# Designing a minibinder against a DUF6950 domain-containing protein

The target is a DUF6950 domain-containing protein, or possibly one domain of it.

Target sequence: MVQEMKRLPDWRARLAAEMDRQRRLSFSWGEQDCALGLAGGAVLAMTGVDLTADWRGRYGTAGEAAEALHAAGFQSLSDAVAEVLPERTNLLSAAVGDIGVIRSDGILGEALCIVDVSGLIVMTEHGHGRRARGDMIRAFRVG

Starting minibinder: SKKYSQEMVYFYMTIVDAFLLGKARGKKFSKEEMEQMVKKIGKGMSKKLQEQINYELAVDFFALLYKNKDKVLKMSDEELEKLVKEFLEKNINQ

Every structure and binding outcome here comes from prediction, and nothing has been measured.

## Step 1: A18L/K40N/G44I

What happens when the binder takes A18L in helix 1 and K40N/G44I in helix 2?

Result: Computed binding goes down sharply, and the starting design stays. Originally, binder Ala18 rests against target Val117, Lys40 lies on target Ser118, and Gly44 grazes target Leu92 and Arg133. The variant has no reliable docked structure. Larger side chains at 18 and 44 may crowd the interface, but the three mutations cannot be separated.

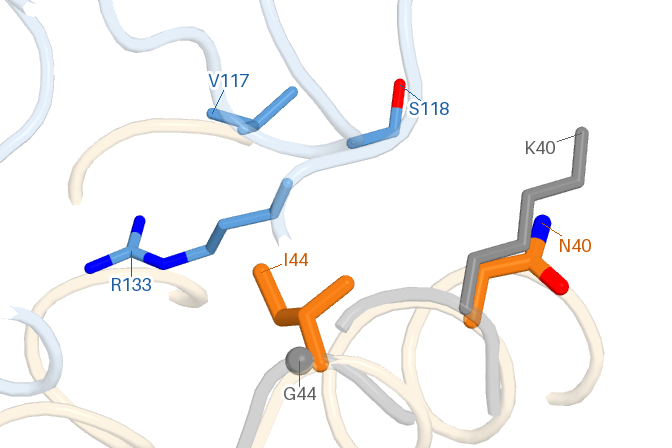
G44I and K40N near target Val117, Ser118 and Arg133, with old side chains in gray, new ones in orange and target residues in blue. Here and below, any dashes link polar atoms that lie close in one sampled model; only those that persist from model to model count as bonds in the text.

## Step 2: R25L/M37Y

How does the binder fare with leucine at 25 in helix 1 and tyrosine at 37 in helix 2?

Result: The pair ranks far worse and is dropped. Binder Arg25 packs against target Ala16, hydrogen-bonds to its backbone and forms a salt bridge with target Asp20. Leucine can make neither polar interaction. Tyrosine also puts a rigid ring where flexible Met37 meets target Val117. Either could explain why the variant cannot be placed with confidence.

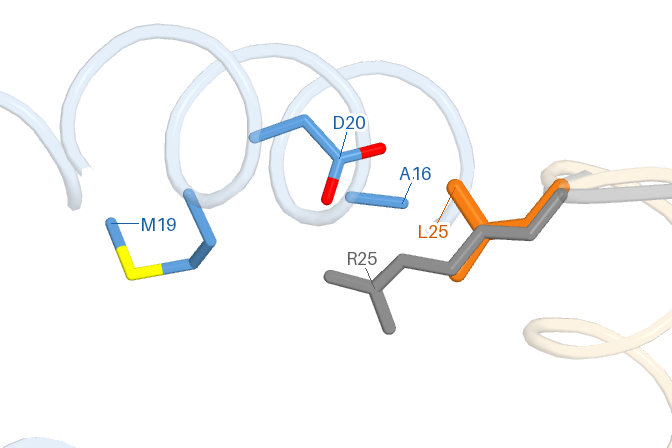
R25L laid onto the earlier pose, beside target Ala16, Met19 and Asp20.

## Step 3: A24S/M45G

What follows from a serine in helix 1 and a glycine in a loop?

Result: These mutations are computed to be unfavorable, so the starting design remains. Binder Ser24 sits against target Ala13 as Ala24 does, and position 45 has no lasting target contact in either form. The contacts leave the decline unexplained, though serine's weaker helix preference or glycine's flexibility might contribute.

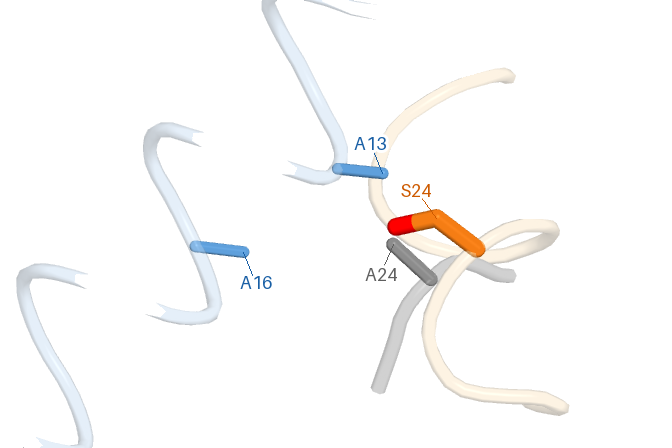
A24S beside target Ala13 and Ala16.

## Step 4: D77V/L80E

What if helix 5 gives up an acid at 77 and gains one at 80?

Result: The variant ranks worse and is set aside. Binder Asp77 hydrogen-bonds to target Trp11 and forms a salt bridge with target Arg12, whereas valine only brushes them. Glu80 makes its own bridge to Arg12, which Leu80 merely grazes. The relocated charge apparently does not replace everything Asp77 provides.

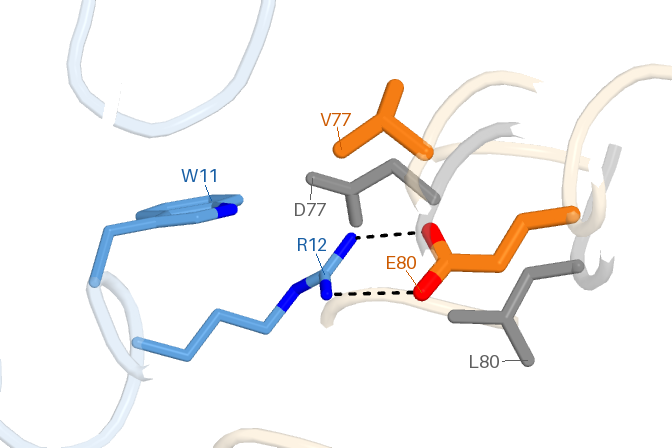
D77V and L80E with target Trp11 and Arg12.

## Step 5: L64M/K69I

How do methionine and isoleucine at these helix 4 positions affect the design?

Result: Computed binding goes up, making this the best design so far. Neither binder position holds a steady contact with the target before or after, so the contacts offer no explanation. An effect on the binder's own packing is possible.

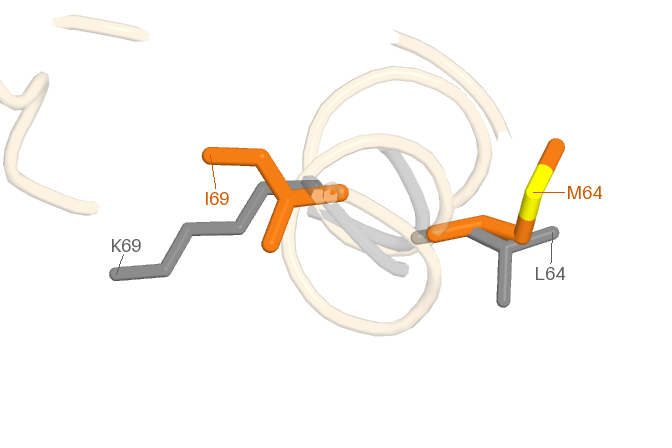
L64M and K69I, with no target residue near enough to draw.

## Step 6: L21M/G22A/F29M

What comes of combining L21M/G22A in helix 1 with F29M in a loop?

Result: The trio is predicted to improve binding and joins L64M/K69I in the best design so far. Binder Leu21 packs against target Arg12, while the longer, unbranched Met21 also reaches target Leu15 and Ala16. Positions 22 and 29 stay off the interface, although alanine may steady the helix better than glycine. The wider reach of Met21 is a plausible cause, but it is not tested alone.

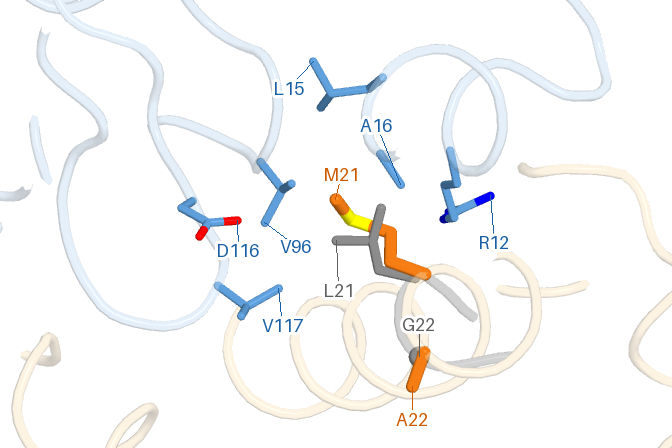
L21M and G22A, with target residues including Arg12, Leu15 and Ala16.

## Step 7: M21P/D77E

What is the effect of proline at 21 together with glutamate at 77?

Result: The pair is computed to be highly unfavorable and is discarded. No dependable complex emerges. Proline probably disrupts binder helix 1 and gives up the packing of Met21 against target Arg12, Leu15 and Ala16. Glu77 keeps the charge of Asp77, but its extra length may also matter beside target Trp11 and Arg12.

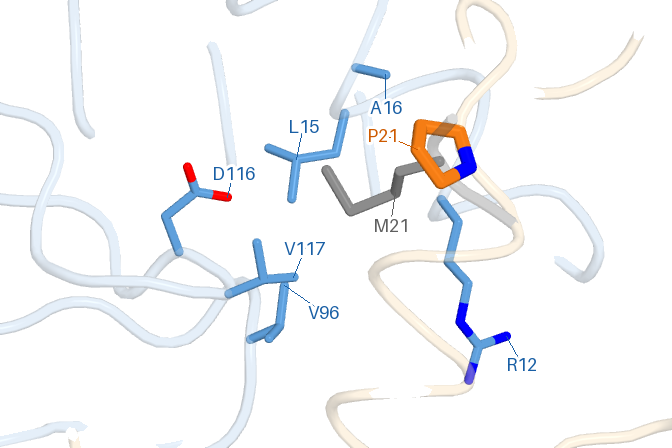
M21P laid onto the earlier pose, near target Arg12, Leu15 and Ala16.

## Step 8: L20I/I41L/D77E

How does the binder respond to three chemically conservative mutations, in helices 1, 2 and 5?

Result: Computed binding drops steeply, and none is kept. Binder Ile20 packs against target Arg12 just as Leu20 does. Glu77 preserves the hydrogen bond to target Trp11 and the salt bridge to Arg12. Leu41 settles against target Val117 and Ser118, where Ile41 only skims Val117. These contacts do not account for the loss, though altered side-chain shapes might strain the fit.

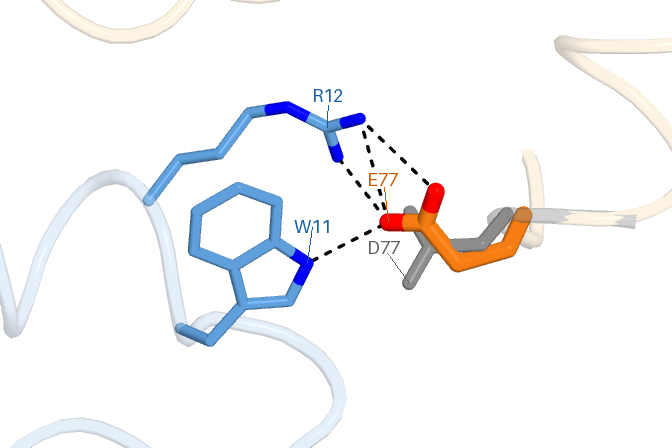
D77E beside target Trp11 and Arg12.

## Step 9: I41L/D77V

What if leucine at 41 is paired with valine at 77?

Result: This combination ranks far worse and is not adopted. Binder Leu41 again meets target Val117 and Ser118, but Val77 loses hold of target Trp11 and Arg12. Helix 1 contacts also shift. Binder Thr14 and Ala18 leave Val117, Met21 trades target Leu15 for Val96 and Val117, and Ala24 picks up Arg12. Both the missing acid and the rearranged packing could contribute.

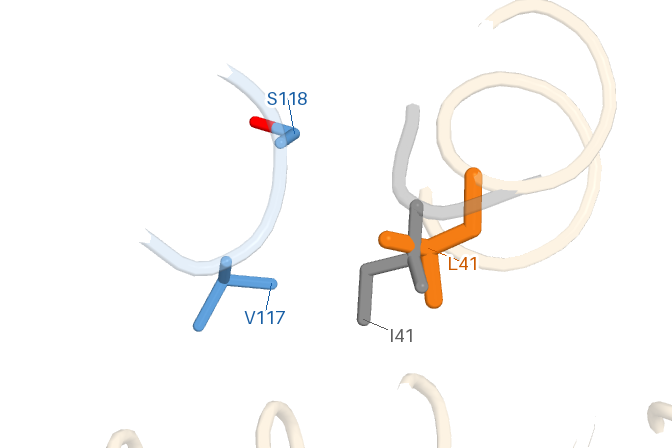
I41L next to target Val117 and Ser118.

## Step 10: Y10E/D17N/M37I

Where does the design stand with Y10E/D17N in helix 1 and M37I in helix 2?

Result: The mutations are predicted to impair binding severely and are left behind. In the best design so far, binder Asp17 forms a salt bridge with target Arg12 and lies against target Val96. Met37 meets target Val117, and Tyr10 grazes target Leu92. The variant has no trustworthy binding position. Neutralizing Asp17 is a likely factor, though the other mutations may share the blame.

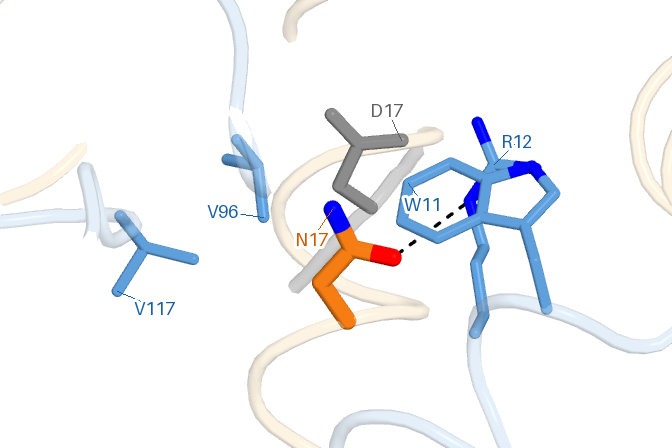
D17N among target Trp11, Arg12, Val96 and Val117.

## Step 11: M13F/D17N

What does asparagine at 17 do alongside phenylalanine at 13, a helical turn away?

Result: Computed binding goes far down, so the best design so far is unchanged. Binder Phe13, like Met13, hardly touches target Arg12. Asn17 stays against target Val96 but offers Arg12 a hydrogen bond in place of a salt bridge. Binder Arg25 also stops packing against target Asp20. Together with step 10, this suggests that the charge at 17 matters.

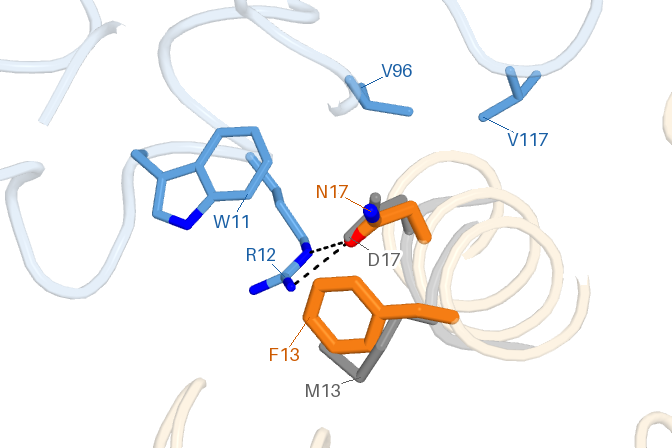
D17N and M13F near target Trp11, Arg12, Val96 and Val117.

## Step 12: Y10N/K27I

How do asparagine early in helix 1 and isoleucine in a loop change the outlook?

Result: The variant ranks better and becomes the best design so far. Binder Tyr10 grazes target Leu92, whereas the smaller Asn10 grazes target Ser93. Position 27 has no persistent target contact either way, and binder Glu7 loses its packing against Leu92. The contacts give no clear reason for the gain.

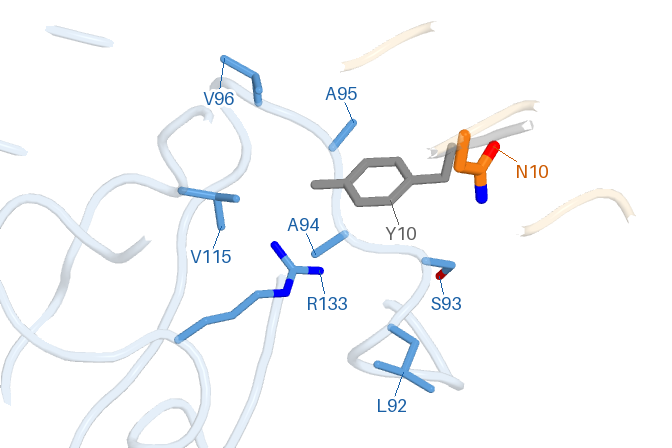
Y10N with target residues including Leu92, Ser93 and Val96.

## Step 13: N10Y/M21L/G44N

What if positions 10 and 21 return to their starting residues while helix 2 takes asparagine at 44?

Result: The set is computed to be unfavorable and is not retained. Binder Tyr10 now packs against target Ser93. Asn44 hydrogen-bonds to the backbone of target Ser118 and leans on Arg133, which Gly44 only brushes. Leu21, however, keeps target Arg12 while losing Leu15 and Ala16. As in step 6, the wider reach of methionine seems valuable, and new contacts elsewhere do not ensure a gain.

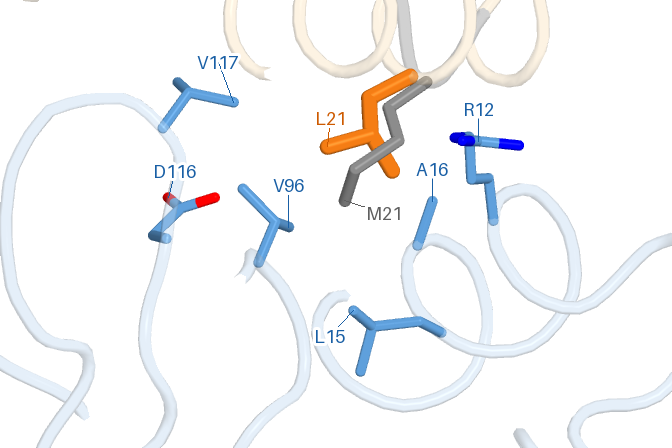
M21L facing target Arg12, Leu15 and Ala16.

## Step 14: D17P/L80M

How does proline in helix 1 combine with methionine in helix 5?

Result: The pair ranks far worse and is dropped, with no credible complex predicted. Binder Pro17 cannot form the salt bridge that Asp17 makes with target Arg12, and it probably distorts the helix. Leu80 only skims Arg12, so its replacement seems the less likely cause.

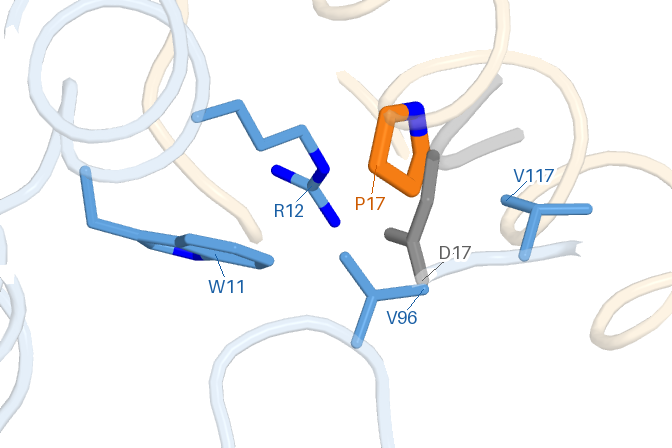
D17P near target Trp11, Arg12, Val96 and Val117.

## Step 15: D17Y/M21D

What happens when helix 1 carries tyrosine at 17 and aspartate at 21?

Result: Computed binding falls a long way, and the best design so far stands. The binder docks differently. Its Tyr17 packs against target Ile107, and Asp21 just reaches target His70 and Ile107. Both positions have left target Arg12. Removing the acid at 17 while putting a charge into the nonpolar contact at 21 probably spoils the match to the original site.

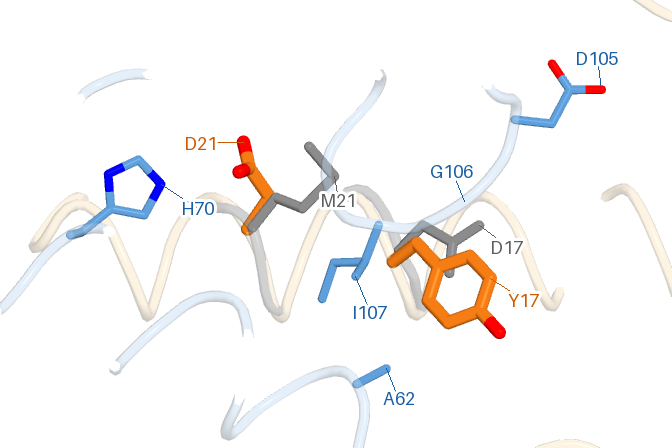
M21D and D17Y, with the old binder laid onto the new pose, near target residues including His70 and Ile107.

## Step 16: M21I/A24M

What results from isoleucine at 21 and methionine at 24, both in helix 1?

Result: These mutations are predicted to impair binding greatly and are not kept. Binder Ile21 only brushes target Arg12 and Val117, losing the packing of Met21, while Met24 stays on target Ala13. Binder Arg25 no longer packs against target Ala16 or Asp20, and Met37 leaves target Val117. Near the start of the helix, Glu7 gains target Leu92, and Asn10 packs against target Ser93 and hydrogen-bonds to its backbone. Branching at 21 or bulk at 24 may tilt the helix.

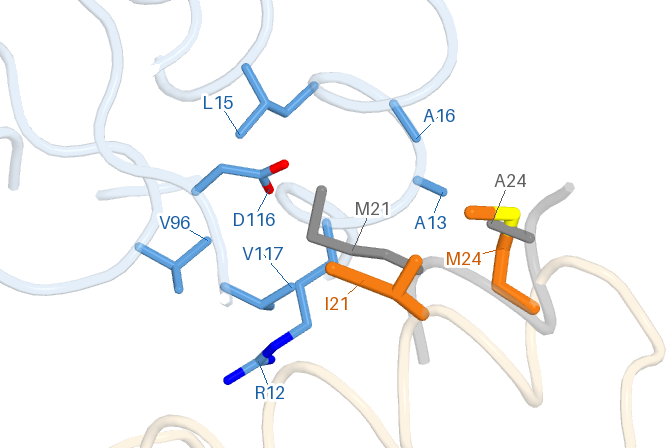
M21I and A24M beside target residues including Arg12, Ala13, Leu15 and Ala16.

## Step 17: N10E/V16E/M21I

How does isoleucine at 21 fare with glutamates at 10 and 16 in the same helix?

Result: The variant ranks far worse and is set aside. The binder takes a different pose, in which Ile21 lies against target Ala13 and Ala16 and no longer meets Arg12 or Leu15. Neither glutamate keeps a steady target contact, whereas Asn10 and Val16 lightly touch target Ser93 and Arg12, respectively. Isoleucine again seems a poor substitute for methionine, though the added charges could also drive the shift.

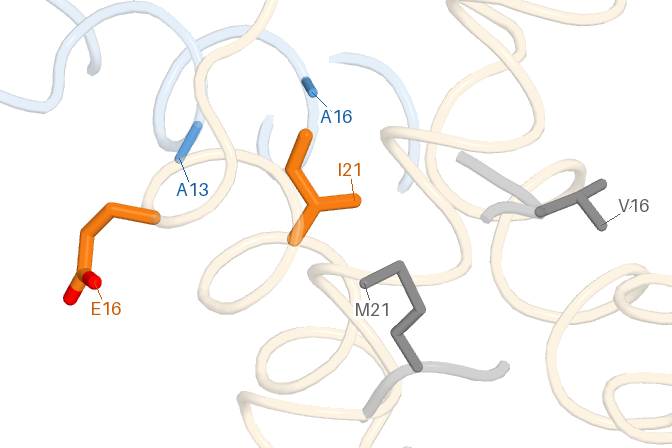
M21I and V16E, with the old binder laid onto the new pose, near target Ala13 and Ala16.

## The best design and what the target wants

The best design overall comes from step 12 and carries Y10N/L21M/G22A/K27I/F29M/L64M/K69I. It ranks far better than the start, and its interface is predicted with confidence.

Final sequence: SKKYSQEMVNFYMTIVDAFLMAKARGIKMSKEEMEQMVKKIGKGMSKKLQEQINYELAVDFFAMLYKNIDKVLKMSDEELEKLVKEFLEKNINQ

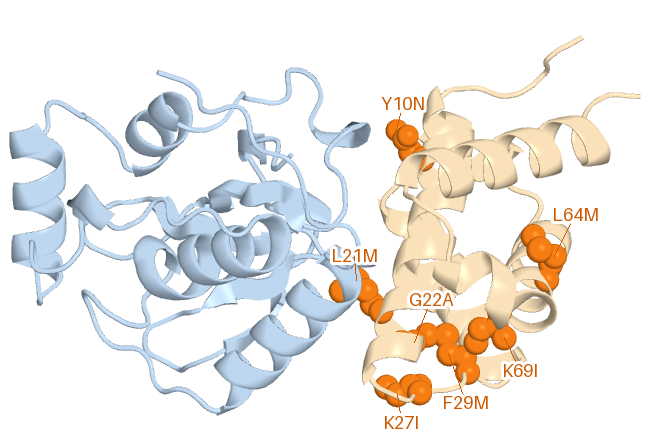
The final complex, with the target in pale blue, the binder in pale orange and side chains that differ from the start as orange spheres.

The predictions favor a binder built around target Arg12. Binder Asp17 and Asp77 form salt bridges with it, and Asp77 also hydrogen-bonds to target Trp11. Binder Leu20 and Met21 pack against the same arginine, with the flexible methionine extending to target Leu15 and Ala16. Further along helix 1, the preferred design has a small Ala24 against target Ala13 and a positive Arg25 paired with target Asp20. Binder Thr14, Ala18 and Met37 supply nonpolar packing around target Val117.

The predictions disfavor replacing either aspartate, even with glutamate at 77, as well as proline in helix 1 and branched or charged residues at 21. Variants with more bulk at 18 or 24, or another side chain at 25 or 37, also rank worse. Several retained mutations lie away from the target, so the binder's own fold may matter too. Because every step combines mutations, these preferences are inferences about individual positions.